# Working through a nanobody interface on a DUF4286 domain-containing protein

The target is a DUF4286 domain-containing protein from Bacteria.

Target sequence: MFVFTVRVEMEKSHAEQWYKFMTQKHIQDVLDTNYFEKAELEIVLSDNDETSRFVSRYYFIEMELYERYLTKYAPKLRAEHSELFGDKVKAERTVSELKEYCFT

Starting nanobody: EVQLLESGGGLVQPGGSLRLSCAASGRTFSIRIMAWFRQAPGKERELVSEINRRGNTFYADSVKGRFTISRDNSKNTLYLQMNSLKPEDTAVYYCNALAIESKKVKDYWGQGTLVTVSS

All structures and outcomes below are computed, not measured, and no experiment has tested any of these effects. Residues are numbered sequentially along each chain, not by an antibody scheme.

## CDR3 beside I61, L65 and R68

Step 1 was K103->V. It seems that this mutation, placed in the starting design, was unfavorable to predicted binding, so the starting design stayed as the working design. K103 sits in the binder's CDR3 and made only marginal contact with the target's I61. The variant's interface could not be modelled with confidence. Valine is greasy, as I61 is, so the old contacts don't explain the drop.

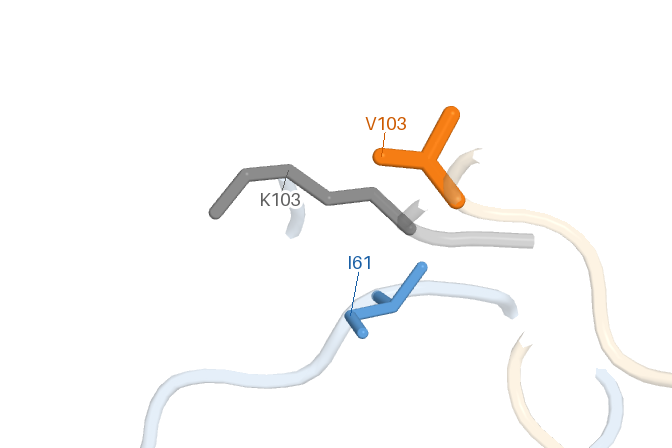
Close-up of K103->V near target residue I61, with the old side chain in gray, the new one in orange and the target in blue. Throughout, dashed lines are the polar contacts of just the one model drawn; only those that persist from model to model count as bonds in the text.

Step 2 combined three CDR3 mutations, N96->I, L98->E and D107->E. The triple variant was predicted to lose affinity for the target, and it was dropped. In the working design, N96 only grazed the target's R68, L98 lay against L65 and R68, and D107 formed a salt bridge with R68 despite having the like-charged E64 close by. No reliable pose came back for the variant. Swapping a greasy leucine for a charged glutamate beside L65 may have hurt, but the three changes can't be separated here.

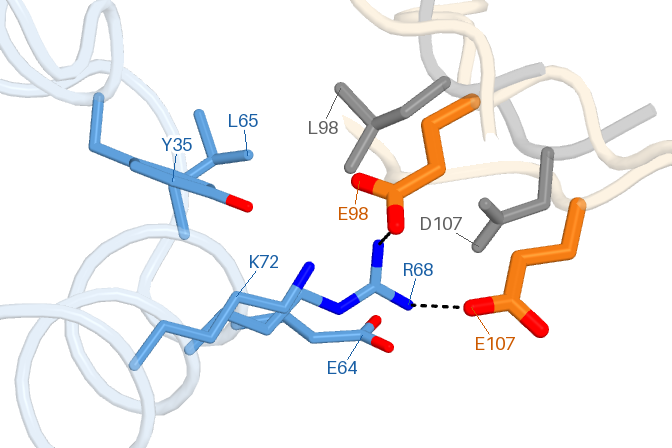
Close-up of L98->E and D107->E, with target residues Y35, E64, L65, R68 and K72.

Step 3 was L98->I on its own. This variant showed poorer predicted binding, and the working design was unchanged. L98 packed against the target's L65 and R68, and the model gave no trustworthy picture of what isoleucine did instead. Both side chains are greasy and equal in size, so the difference probably lies in shape, as isoleucine branches closer to the backbone.

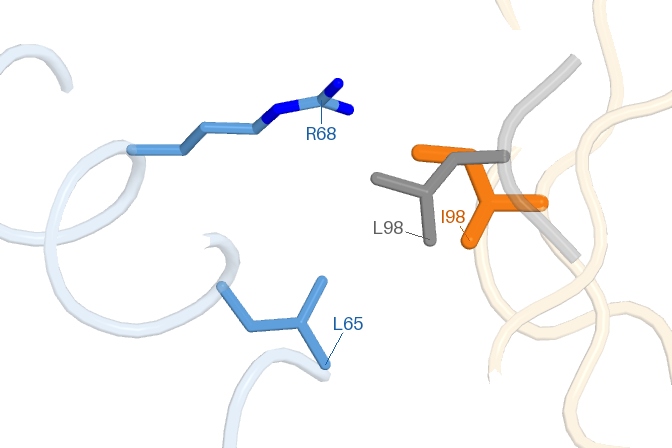
Close-up of L98->I, with target residues L65 and R68.

## CDR2 over D32 and T33

Step 4 was N52->D. For this mutation, the model expected binding to fall, and the working design stayed put. The side chain of N52, in CDR2, hydrogen-bonded to the target's backbone at D32 and T33. Aspartate is nearly the same size but carries a negative charge, which was probably unwelcome so near the acidic D32. The new contacts themselves were not resolved.

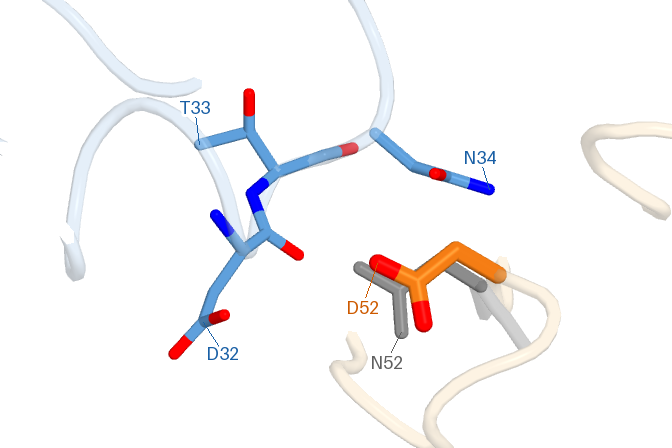
Close-up of N52->D, with target residues D32, T33 and N34.

Step 5 was R54->D. With this variant, binding was expected to decrease relative to the working design, which was kept. R54, also in CDR2, packed against the target's D32 and formed a salt bridge with it. Aspartate reverses the charge, so the likely result is repulsion where there had been attraction, although the variant's pose was too uncertain to show it.

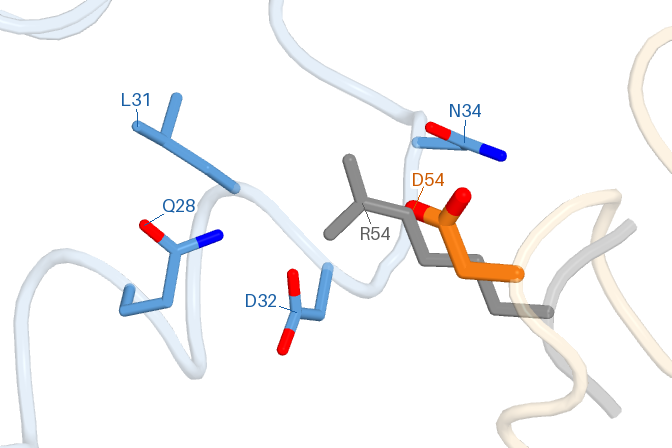
Close-up of R54->D, with target residues Q28, L31, D32 and N34.

## CDR1 at Y35 and E37, with its neighbours

Step 6 was I33->T. It seems that this mutation, placed in the working design, was unfavorable to predicted binding, and it was not carried forward. I33, in CDR1, rested against the target's Y35. Threonine is smaller and more polar, so it probably offered that ring a weaker greasy contact. The model did not settle on a dependable pose.

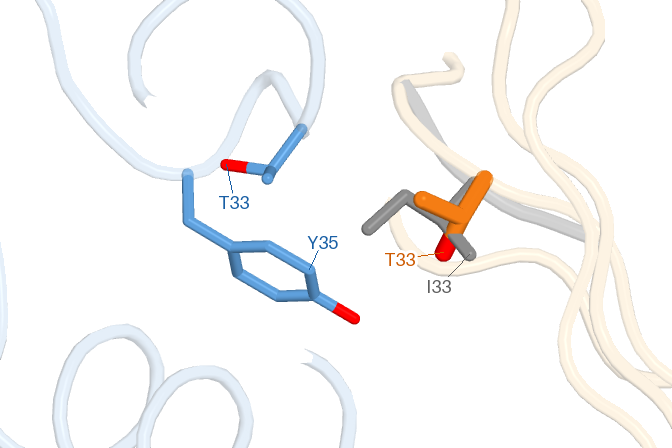
Close-up of I33->T, with target residues T33 and Y35.

Step 7 combined R32->G in CDR1, T57->S in CDR2 and V105->I in CDR3. The variant was predicted to lose affinity for the target, and the working design stood. R32 had a salt bridge with the target's E37, V105 packed against E62 and L65, and T57 made only slight contact with Y73. Glycine has no side chain to pair with E37, which may account for some of the loss. The bundle doesn't say how much, and the new interface was unclear.

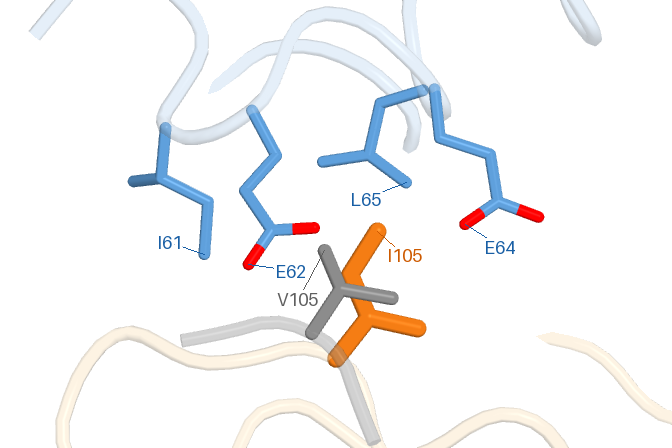
Close-up of V105->I, with target residues I61, E62, E64 and L65.

Step 8 combined N56->D and F58->L in CDR2 with I100->V in CDR3. The variant showed poorer predicted binding and was set aside. N56 had hydrogen-bonded through its side chain to the backbone of the target's D32, F58 had packed on K72, and I100 had packed on I61. One plausible contributor is the new negative charge at 56, close to D32. Nothing isolates it from the other two changes, and the variant's contacts are unknown.

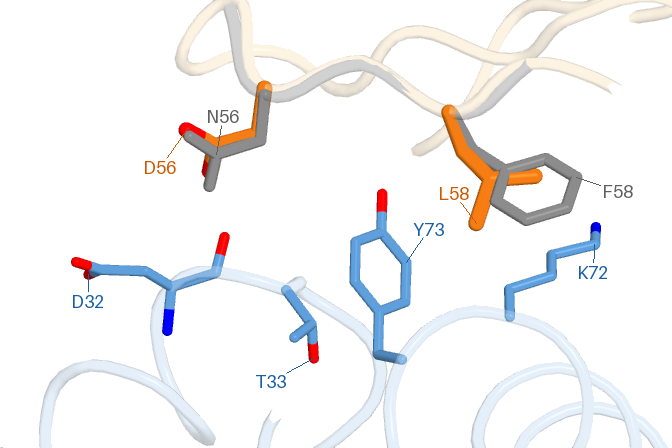
Close-up of N56->D and F58->L, laid onto the earlier design's pose, with target residues D32, T33, K72 and Y73.

Step 9 was R32->L. For this mutation, the model expected binding to fall, and the working design held its place. This isolates position 32: the arginine's salt bridge with the target's E37 cannot be made by leucine, which is uncharged. That lost pairing is the likeliest reason for the drop, though no confident structure of the variant confirms it.

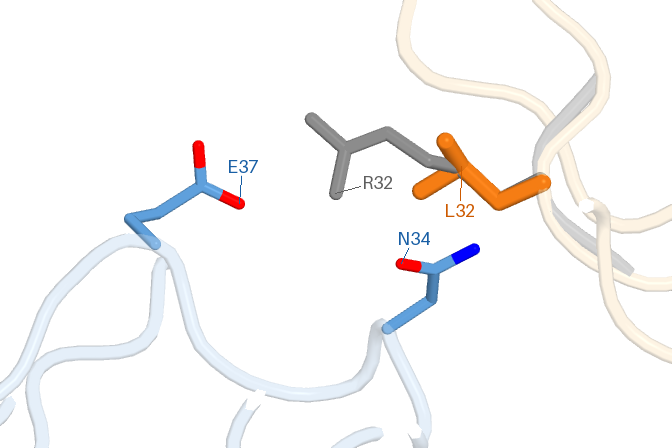
Close-up of R32->L, laid onto the earlier design's pose, with target residues N34 and E37.

## CDR2 and CDR3 on either side of Y35

Step 10 was N52->S. With this variant, binding was expected to increase relative to the working design, so S52 was carried forward. The serine side chain kept a hydrogen bond to the backbone of the target's D32, gave up the one to T33, and packed against N34. Nearby, N56 exchanged its hydrogen bond to D32 for packing on T33. Serine is smaller than asparagine, and that may have let the loop sit more comfortably here.

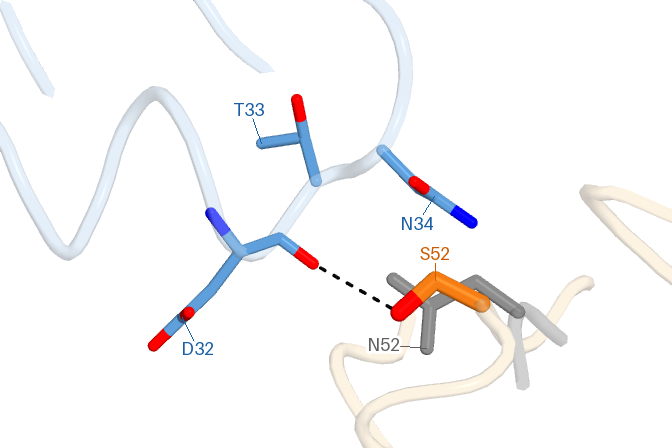
Close-up of N52->S, with target residues D32, T33 and N34.

Step 11 was D107->E, this time alone. It seems that this mutation, placed in the working design, was unfavorable to predicted binding, and D107 stayed. The aspartate paired with the target's R68 while sitting near the like-charged E64. Glutamate has the same charge but a longer side chain, so length is the probable problem. How it sat against the target was not predicted clearly.

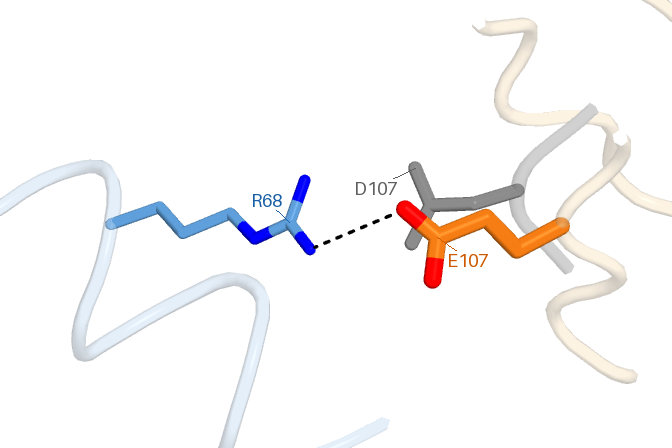
Close-up of D107->E, with target residue R68.

Step 12 was I100->Y. The variant was predicted to lose a great deal of affinity for the target, and the working design kept I100. That isoleucine, in CDR3, packed against the target's I61. Tyrosine is much bulkier and carries a polar hydroxyl, so it may simply not have fitted. The model offered no firm pose to check this against.

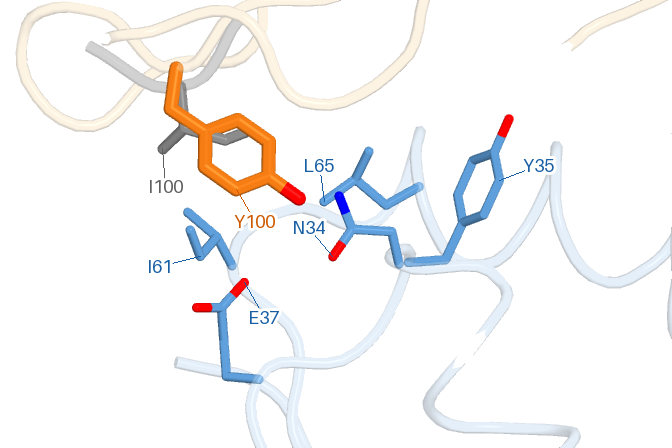
Close-up of I100->Y, with target residues N34, Y35, E37, I61 and L65.

Step 13 was S52->T. This variant showed poorer predicted binding, and S52 was retained. Serine was hydrogen-bonded to the backbone of the target's D32 and packed on N34. Threonine keeps the hydroxyl but adds a methyl group, so the extra bulk is the natural suspect. Its actual contacts remained uncertain.

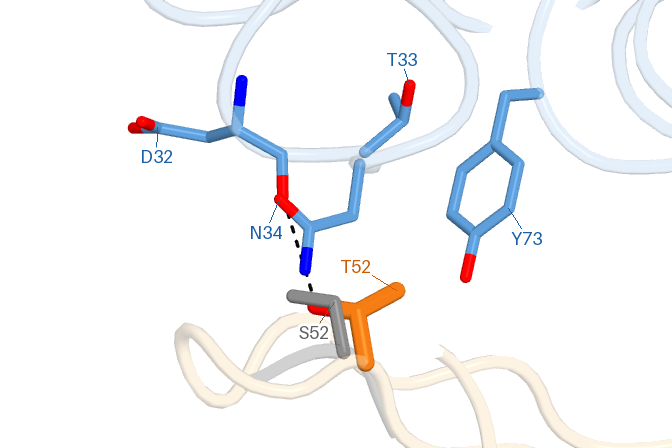
Close-up of S52->T, with target residues D32, T33, N34 and Y73.

Step 14 was S52->K. For this mutation, the model expected binding to fall sharply, and S52 was kept again. A positive charge near the target's D32 might sound attractive, but lysine is far longer than serine and probably could not take its place beside D32 and N34. No convincing pose emerged.

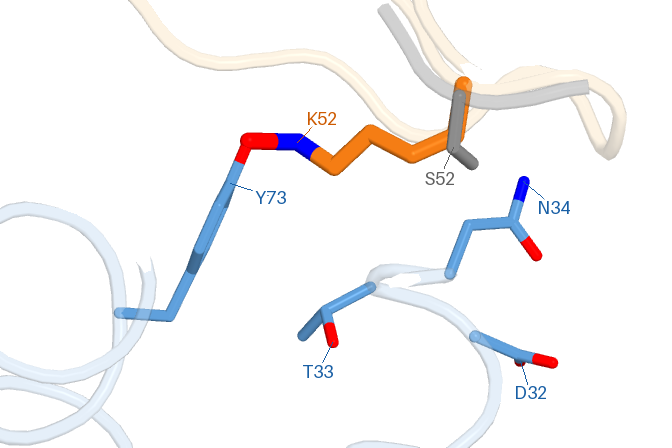
Close-up of S52->K, with target residues D32, T33, N34 and Y73.

## CDR3 along E62, E64 and L65

Step 15 was V105->Y. With this variant, binding was expected to increase relative to the working design, and Y105 was carried forward. Valine had packed on the target's E62 and L65. Tyrosine covered those two plus E64, and its backbone hydrogen-bonded to E62. I33 also gained packing on N34, and the backbone of R53 a hydrogen bond to N34, while R32, N56 and L98 each gave up a contact. The larger aromatic surface is the likely benefit.

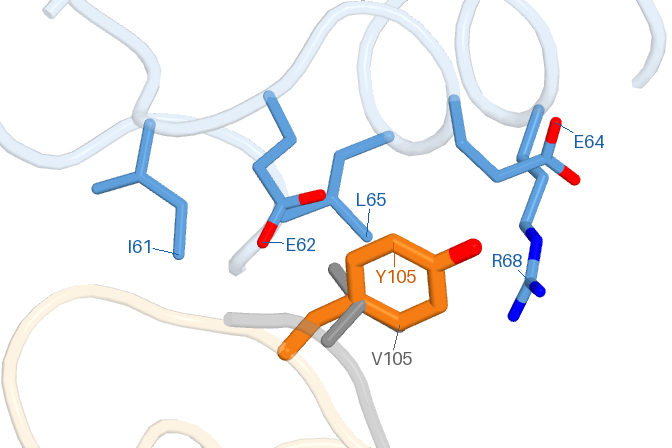
Close-up of V105->Y, with target residues I61, E62, E64, L65 and R68.

## CDR2 by Y73, and the three loops together

Step 16 was N56->I. It seems that this mutation, placed in the working design, was favorable to predicted binding, and I56 was carried forward. By this point N56 packed only on the target's D32. Isoleucine reached D32, T33 and Y73, and S52 picked up packing on T33. A greasy side chain probably suits the ring of Y73 better than a polar amide does.

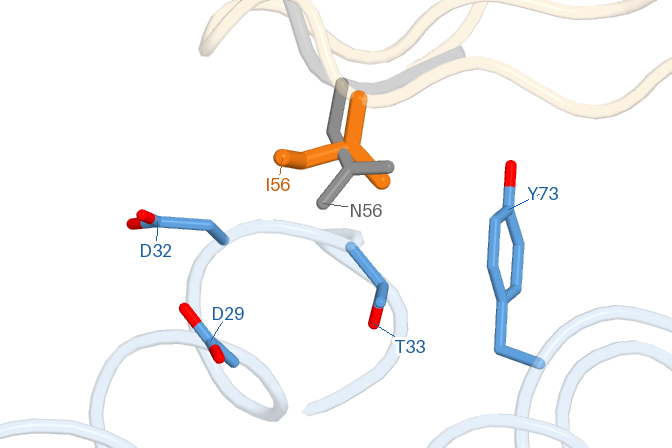
Close-up of N56->I, with target residues D29, D32, T33 and Y73.

Step 17 combined I33->V in CDR1, R54->N in CDR2 and K103->L in CDR3. The variant was predicted to gain affinity for the target, and it became the working design. V33 kept its packing on the target's Y35 but lost N34. N54 gave up the salt bridge with D32, still packed there, and hydrogen-bonded to N34. L103 packed on I61, which K103 had hardly met, and L98 gained contact with Y35. The greasy pairing of L103 with I61 may have helped, but the three effects can't be told apart.

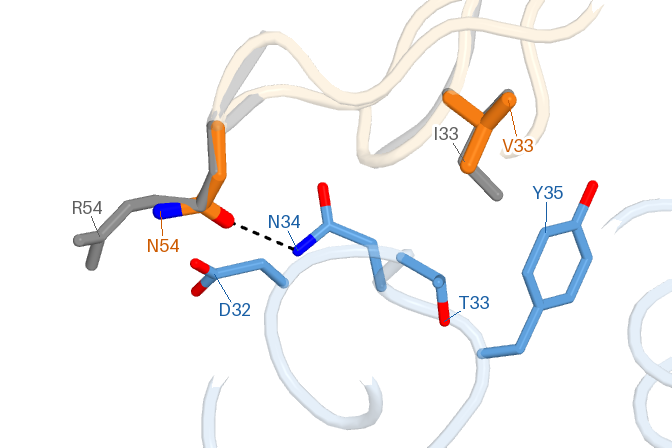
Close-up of I33->V and R54->N, with target residues D32, T33, N34 and Y35.

That variant is the overall best, with predicted binding far better than the start and a confidently modelled interface.

Final design: EVQLLESGGGLVQPGGSLRLSCAASGRTFSIRVMAWFRQAPGKERELVSEISRNGITFYADSVKGRFTISRDNSKNTLYLQMNSLKPEDTAVYYCNALAIESLKYKDYWGQGTLVTVSS

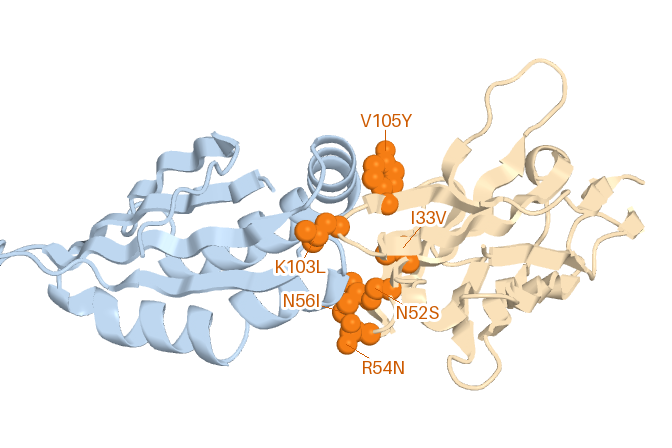
The whole final complex, with the target in pale blue, the binder in pale orange and the side chains that differ from the start as orange spheres.

## What this target wants from a binder

The predictions favor charges placed opposite their partners: R32 facing E37, and D107 facing R68. Leucine at 32 and the longer glutamate at 107 each did worse alone. E50 pairs with K72 in the final model, but it was never varied.

Beside D32 and N34, they favor a small serine at 52. Asparagine, aspartate, threonine and lysine all ranked below it. Acids look risky in this area: aspartate hurt at 52 and at 54, and was part of a losing bundle at 56. Asparagine at 54 is acceptable at least alongside V33 and L103.

Greasy side chains suit the rest: isoleucine at 56 by T33 and Y73, leucine rather than isoleucine at 98 by L65, and isoleucine rather than bulky tyrosine at 100 by I61. Position 33 wants a greasy residue against Y35. Threonine failed there, while valine was tried only in the winning bundle. Leucine at 103 comes from that same bundle, and valine there did worse in the starting design. Position 105 is where tyrosine's size pays off, along E62, E64 and L65.